# Side-chain swaps in a minibinder against a bacterial antitoxin domain

The target is an antitoxin Xre/MbcA/ParS-like toxin-binding domain-containing protein from a Burkholderiales bacterium, and the sequence may cover only one domain. The site is a set of helices and loops with both hydrophobic and charged side chains.

Target sequence: MTQAAVLGGFAIGPSWASLAFQRGRQESPGKRRQAANAWMSAEEVAVLLLSGEFLDAGVAVPASFAPLAVESAVSSVRRWTQEGRIFAIHELYPRYQFDSRGRPYGAVERALEVLGSSEPFRVGNWFATPNARLKGRRPQELLASSPAEVLRVLEHSGAARPQSQAA

Starting binder, a helical chain of 76 residues: PGPEEDAAIKRILTEIIYALVDNLLQDEDNRRKVISFLENNPLTREELAAFVVLVRILIRREREDRRRASGLGPAA

Computed backbone of the complex, before any changes:
């Protein structure tokens, strides 16, 4: 029996209404661009990383070797995923994991360590859920502005909920 | 810049790229791809300067990954 998923839209799981809202945003020009920016393929993460790296160097990436540069950055993104520094949900990376230069926040790696690197839905849900210790804010909203606060709350979650010894 | 000066700058930049690869870029796949690309694709002076930046980015990324790596084995 599914109780919370049916009532009121408060407990929005993976519902068709949520998907229809997402698609409507993607079909609107400005909203589609914003939704696309919220979820990134590995290649899009790689482009973000490269853009930041070349911006820091003050040099544009020439088209002649852009594919080589992107390929090298995609390899890094894949390795970061394998090493538990970032996570993907259905092969899409939430944008909030990365700073404006495409570098992953350390708090994401820590969350994967605490909550389980094999559980990307659990980690994503934690970042998306309003947290009383953050005054009702979602952890994903604070990664850029207050990463130390996110880490502190995350560590309290681990300390307050000891890992099962058998599981 | 005249043609002779342009060629000299390109040569210097190319030498810098080889030195960066030989001394600092550790991932063999990256080394092979960089050198193969350079040898098979003539680049303008401006493109070579940007290519130096790419190689330095690769080196920096490898060092940061190694510094941050919690795995005991090599990342490569």
């Amino acid at each position: 029996m599914t109780q919370a998923a049916v009532l009121g839209g408060f407990a929005i799981g993976p519902s068709w209404a949520s998907l229809a809202f997402q698609r409507g945003r993607q079909e609107s020009p400005g909203k589609r661009r914003q939704a696309a920016n919220a979820w990134m393929s590995a290649e899009e993460v790689a482009v973000l990383l490269l853009s930041g790296e070349f911006l820091d160097a003050g040099v544009a990436v020439p088209a002649s070797f852009a594919p080589l540069a992107v390929e090298s950055a995609v390899s890094s993104v894949r390795r970061w995923t394998q090493e538990g520094r970032i996570f993907a949900i259905h092969e899409l990376y939430p944008r909030y994991q990365f700073d404006s230069r495409g570098r992953p926040y350390g708090a994401v790696e820590r969350a994967l360590e605490v909550l389980g690197s094999s559980e990307p839905f659990r980690v994503g849900n934690w970042f998306a859920t309003p947290n009383a210790r953050l005054k009702g804010r979602r952890p994903q909203e604070l990664l850029a502005s207050s990463p130390a606060e996110v880490l502190r709350v995350l560590e309290h979650s681990g300390a307050a909920r000891p890992q099962s010894q058998a599981a | 810049p005249g043609p002779e000066e342009d060629a000299a700058i390109k040569r210097i930049l190319t030498e810098i790229i080889y030195a960066l690869v030989d001394n600092l870029l550790q991932d063999e796949d990256n080394r092979r791809k960089v050198i193969s690309f350079l040898e098979n694709n003539p680049l303008t002076r401006e493109e070579l300067a940007a290519f130096v930046v790419l190689v330095r980015i690769l080196i920096r990324r490898e060092r940061e990954d190694r510094r941050r790596a919690s795995g005991l084995g090599p990342a490569a």

Every structure and effect on binding here is a presumably sensible estimate from a prediction model, and none has been measured. Each variant carries one swap in the binder and is compared with the reference, the best design so far.

## 1. K33E

What happens when Lys33, in the binder's second helix, has its charge reversed?

The modelled interface deteriorates. In the starting design, Lys33 rests against the target's Glu71 and forms a salt bridge with it. The variant has no dependable pose, probably because glutamate turns that attraction into repulsion between acids.

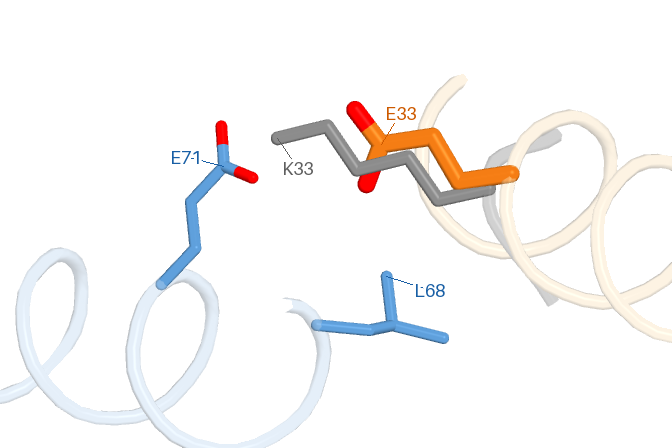
K33E near the target's Leu68 and Glu71, with the old side chain gray, the new one orange and target residues blue. Here and below, any dashes link polar atoms that lie close in one sampled model; the text counts only contacts that most of the models share.

## 2. L43E

How does the binder respond to glutamate in place of Leu43, in the loop before its third helix?

The swap makes the modelled interface deteriorate. Leu43 only grazes the target's Ser64, which hardly explains why the variant cannot be placed with confidence. The leucine may help hold the binder's own loop in shape, a job that suits a charged group poorly.

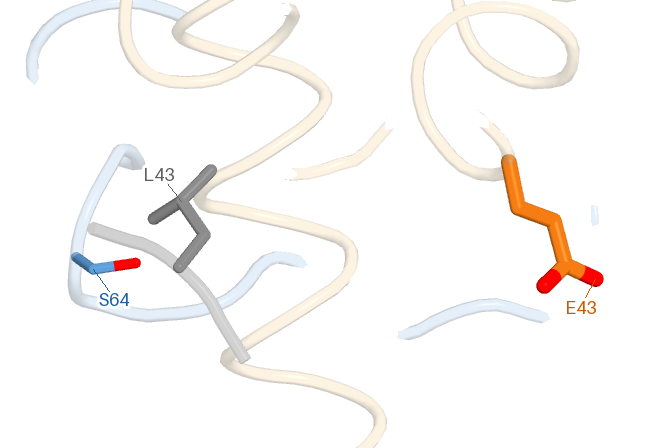
L43E beside the target's Ser64, with the variant overlaid on the reference pose.

## 3. A8E

What does glutamate do in place of Ala8, in the binder's first helix?

The modelled interface improves greatly, and A8E is carried forward as the reference. Neither residue makes a lasting contact with the target, so contacts do not explain the gain. An acid near the start of a helix can stabilize it, which is one possible reason.

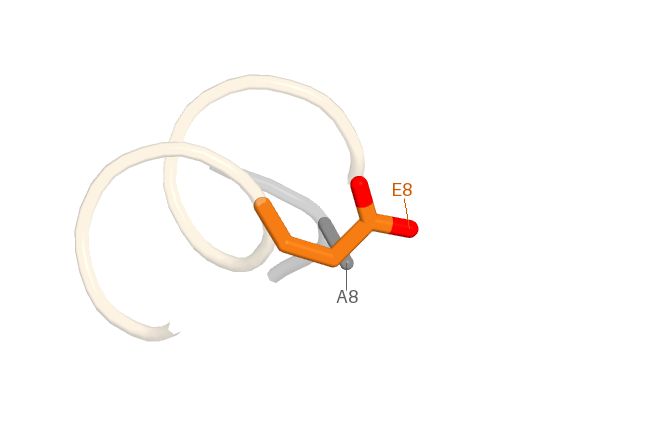
A8E, with no target residue near enough to be drawn.

## 4. A50L

How does leucine compare with Ala50 in the binder's third helix?

With leucine, the modelled interface deteriorates sharply. The methyl group of Ala50 nestles against the target's Pro62 and Phe65, whereas the variant finds no reliable pose. The likely trouble is space: where a helix already lies close to the target, extra bulk can push the two apart.

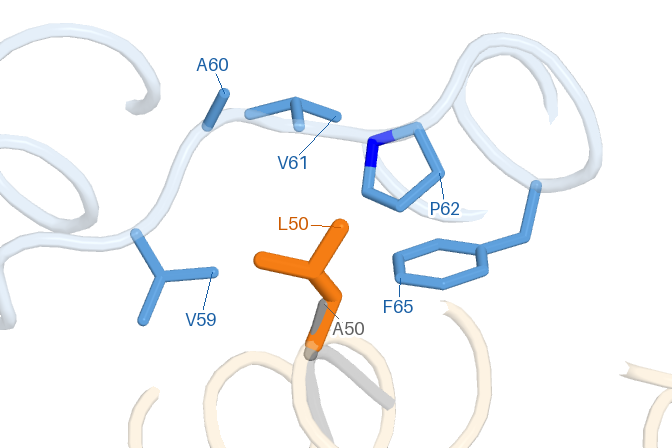
A50L overlaid on the reference pose, with the target's Val59, Ala60, Val61, Pro62 and Phe65.

## 5. R61Q

What follows when Arg61, further along the same binder helix, becomes glutamine?

A large deterioration of the modelled interface follows. Arg61 lies against the target's Leu49 and Ala73, forms a salt bridge with Glu53 and hydrogen-bonds to Ser72. With glutamine, the binder's placement is uncertain. Being shorter and neutral, it presumably cannot supply the same combination of reach and charge.

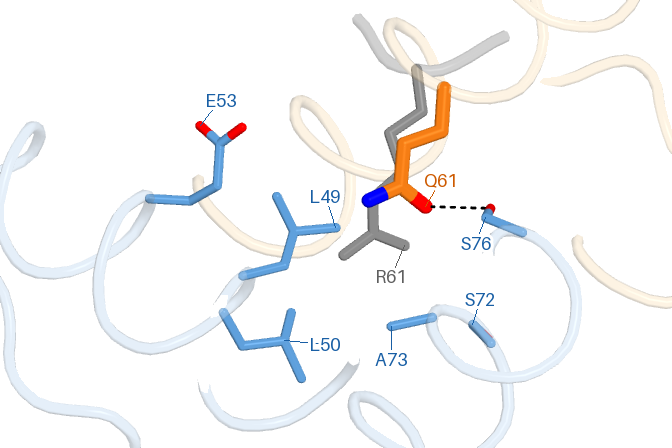
R61Q among the target's Leu49, Leu50, Glu53, Ser72, Ala73 and Ser76.

## 6. E47L

What is the effect of exchanging Glu47, early in the binder's third helix, for leucine?

The modelled interface deteriorates severely. Glu47 leans on the target's Pro62 and makes a hydrogen bond with Ser64. Leucine offers carbon for packing but has no side-chain group that can make this bond, which may be why no convincing pose emerges.

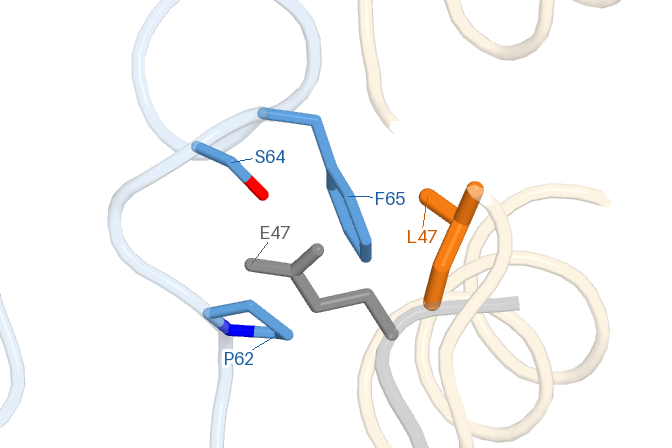
E47L overlaid on the reference pose, near the target's Pro62, Ser64 and Phe65.

## 7. L58T

How does the design fare with threonine replacing Leu58 in the binder's third helix?

Its modelled interface deteriorates by a wide margin. Leu58 merely brushes the target's Ser72, yet the variant lacks a trustworthy pose, so direct contacts say little. Threonine is smaller, more polar and less comfortable in a helix, and it may disturb the binder's own packing.

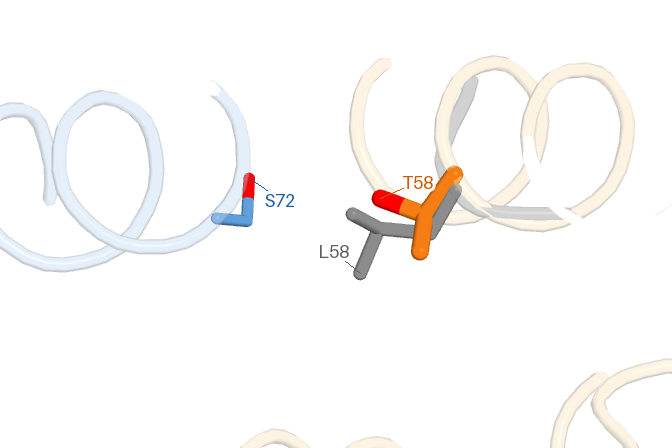
L58T beside the target's Ser72, with the variant superimposed on the reference pose.

## 8. F37L

What changes when Phe37, in the binder's second helix, becomes leucine?

Here the modelled interface deteriorates heavily. The ring of Phe37 sits against the target's Phe65 and Leu68, while the leucine variant has no well-defined placement. Both side chains are hydrophobic, so the size and flat face of the ring probably matter.

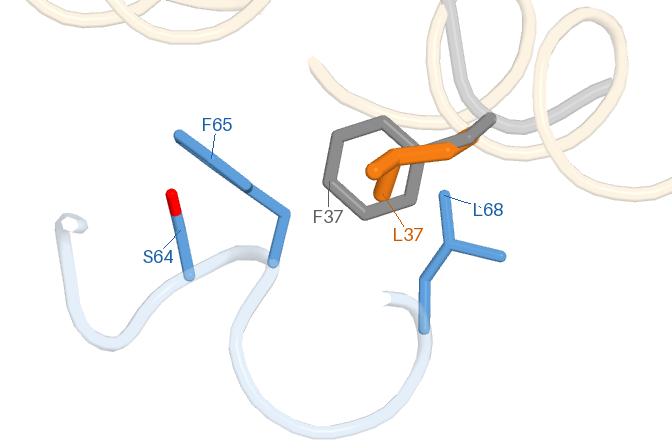
F37L with the target's Ser64, Phe65 and Leu68.

## 9. F37W

And what does tryptophan do at that same binder position?

The modelled interface deteriorates, though less than with leucine. Trp37 keeps the contact with the target's Leu68 and reaches Pro67, but gives up Phe65. Together, the swaps suggest that this spot selects for shape, with phenylalanine fitting better than either a smaller chain or a larger ring.

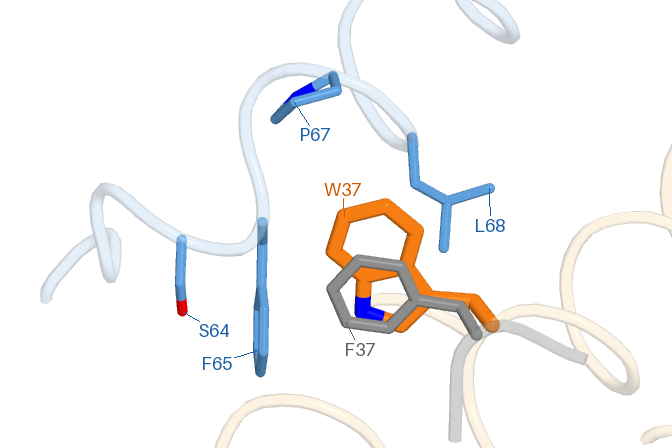
F37W with the target's Ser64, Phe65, Pro67 and Leu68.

## 10. V53I

What comes of lengthening Val53, in the binder's third helix, to isoleucine?

The result is a deterioration of the modelled interface. Both residues press against the target's Phe54, so the contacts offer no clear explanation. The extra carbon wins no new partner and may crowd a spot that valine already fills.

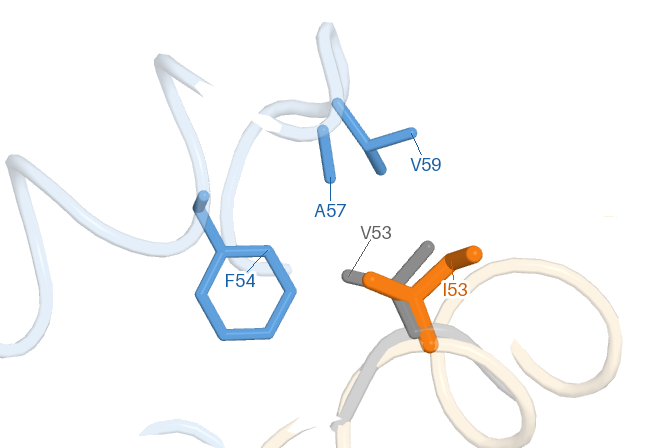
V53I near the target's Phe54, Ala57 and Val59.

## 11. L54P

How does proline behave in place of Leu54, midway along the binder's third helix?

The modelled interface deteriorates drastically. Leu54 is tucked among the target's Phe54, Phe65, Leu68 and Ala69, and with proline the model cannot settle on a pose. Proline has little hydrophobic reach and cannot donate a backbone hydrogen bond, so it likely empties this hollow and distorts the helix too.

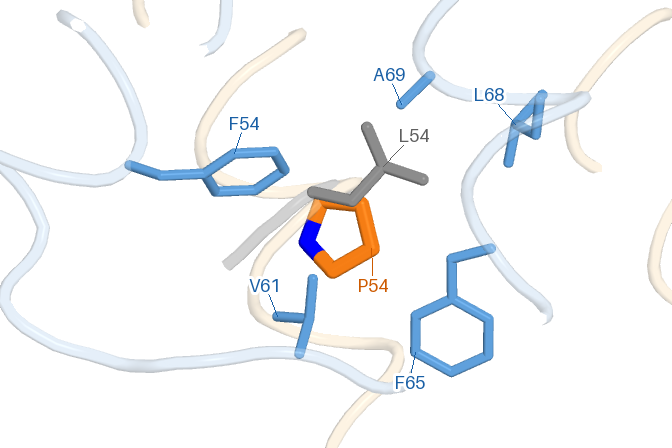
L54P among the target's Phe54, Val61, Phe65, Leu68 and Ala69.

## 12. D65K

What happens when Asp65, late in the binder's third helix, becomes lysine?

The modelled interface is essentially unchanged, and the reference stays. In the reference, Asp65 only skims the target's Arg79, Trp80 and Arg85. Lys65 lies against Arg79, and salt bridges appear elsewhere, from the binder's Arg60 to the target's Glu53 and from the binder's Arg68 to the target's Glu83. These may offset the cost of putting a positive charge near arginines.

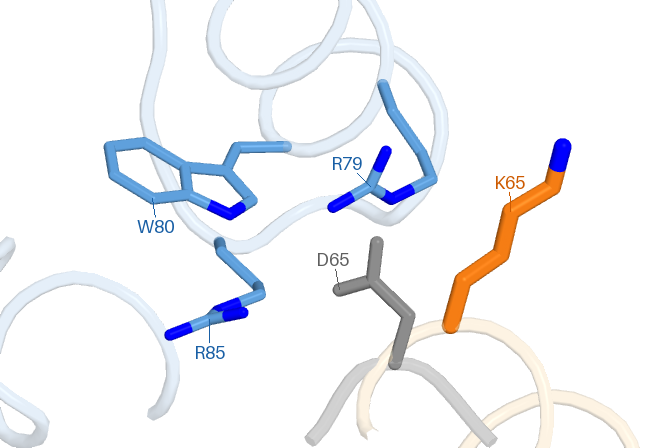
D65K near the target's Arg79, Trp80 and Arg85.

## 13. L58F

How does phenylalanine compare with the binder's Leu58?

It makes the modelled interface deteriorate steeply. The leucine's faint touch on the target's Ser72 again explains little, and the variant's pose is unresolved. Since threonine and phenylalanine both fare badly, the position seems to need leucine's particular size and shape, perhaps for packing within the binder.

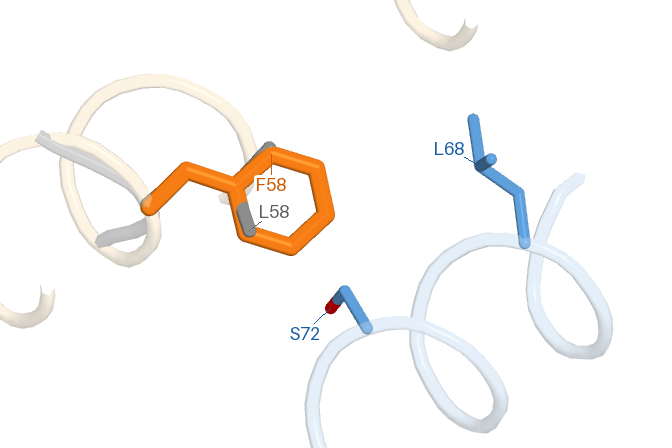
L58F overlaid on the reference pose, with the target's Leu68 and Ser72.

## 14. L43T

What does threonine do in place of Leu43 in the binder's loop?

The modelled interface undergoes a large deterioration. Leu43 has only a marginal contact with the target's Ser64, yet the variant yields no credible pose. Threonine is neutral, so charge alone cannot account for both swaps here. Loss of a hydrophobic anchor for the loop would fit both.

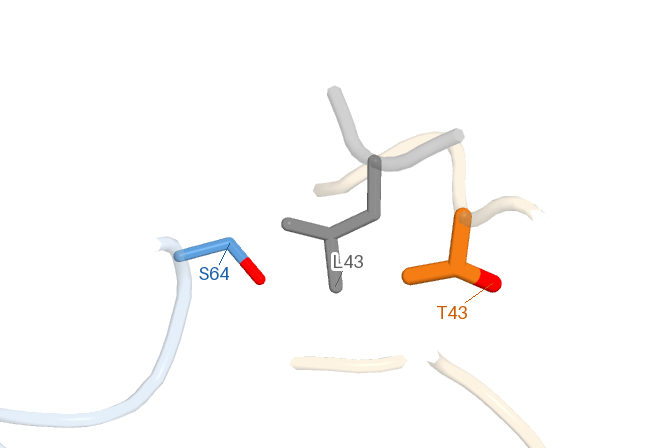
L43T beside the target's Ser64.

## 15. N30L

What is the effect of turning Asn30, in the binder's second helix, into leucine?

The modelled interface improves, and the reference becomes A8E/N30L. Neither residue touches the target consistently. Elsewhere, the binder's Lys33 stops packing against the target's Glu71, and the binder's Leu54 slips off the target's Leu68, so contacts do not account for the gain. Leucine favors helices more than asparagine does and may steady the fold.

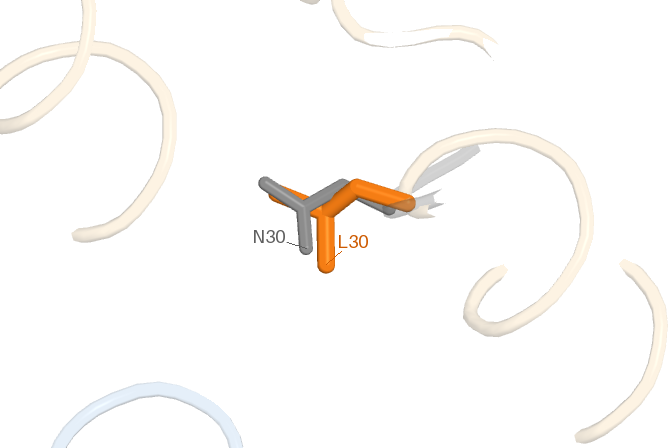
N30L, with no target residue close enough to appear.

## 16. I57Y

How does the design respond to tyrosine replacing Ile57 in the binder's third helix?

Its modelled interface deteriorates dramatically. Ile57 fits against the target's Glu53 and Phe54, whereas the variant cannot be positioned reliably. A long, rigid ring tipped with a hydroxyl is probably too much for a space occupied by a compact branched chain.

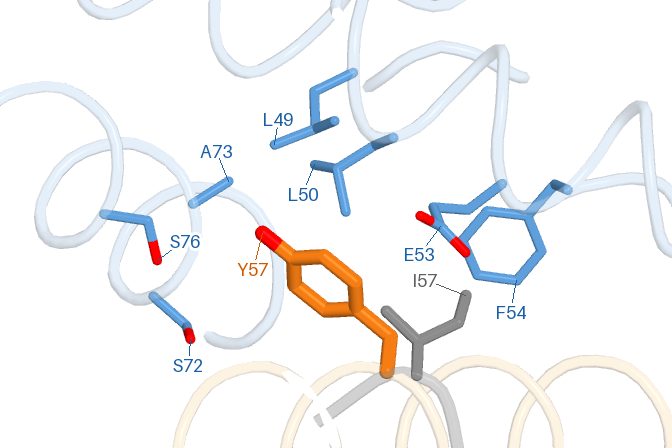
I57Y among the target's Leu49, Leu50, Glu53, Phe54, Ser72, Ala73 and Ser76.

## 17. L54F

What does phenylalanine do in place of the binder's Leu54?

The modelled interface improves, and L54F joins the reference. Leucine contacts the target's Phe54, Phe65 and Ala69. The new ring keeps these and also reaches Leu68 and Ser72, although the binder's Val53 loses touch with the target's Ala57. Phenylalanine plausibly fills this aromatic-lined hollow more completely while, unlike proline, preserving the helix.

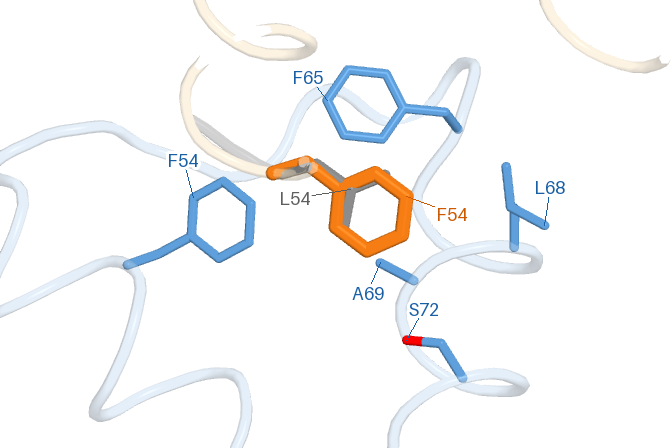
L54F among the target's Phe54, Phe65, Leu68, Ala69 and Ser72.

## What the target wants from a binder

The best design overall is A8E/N30L/L54F, whose modelled interface is confidently predicted and much improved over the start.

Final sequence: PGPEEDAEIKRILTEIIYALVDNLLQDEDLRRKVISFLENNPLTREELAAFVVFVRILIRREREDRRRASGLGPAA

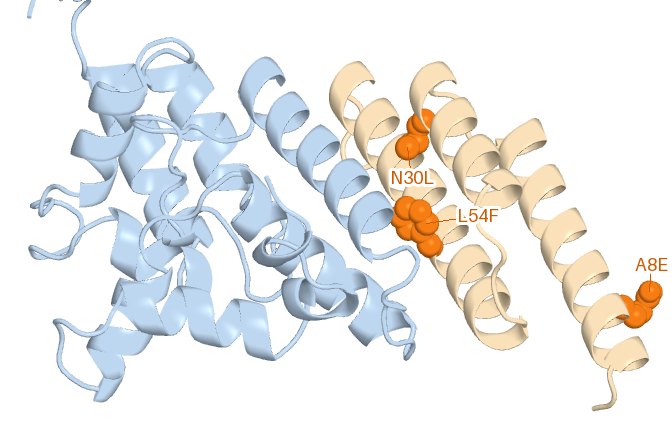
The final complex, with the target pale blue, the binder pale orange and the side chains that differ from the start as orange spheres.

The predictions favor a closely fitted hydrophobic center, carried mainly by the binder's third helix. The binder's Phe54, Phe51 and Phe37 cover the target's Phe65 and Leu68, although position 51 is never varied. Around them, the binder does best with small Ala50 against the target's Pro62 and Phe65, and compact Val53 and Ile57 against the target's Phe54.

At the rim, the predictions favor matched polar partners: binder Lys33 for target Glu71, binder Glu47 for target Ser64, and binder Arg61 for target Glu53 and Ser72. In the final model, the binder's Asp65 forms salt bridges with the target's Arg79 and Arg85, but lysine does about as well in the earlier design where it is tried. The binder's Arg68 pairs with the target's Glu109, despite the like charge of the target's Arg85 nearby.

Binder positions with little or no target contact matter too: the predictions favor glutamate at 8 and leucine at 30, 43 and 58. They argue against the bulkier side chains tried at 50, 53 and 57, leucine or tryptophan at 37, proline at 54, and swaps that remove the polar pairings at 33, 47 and 61.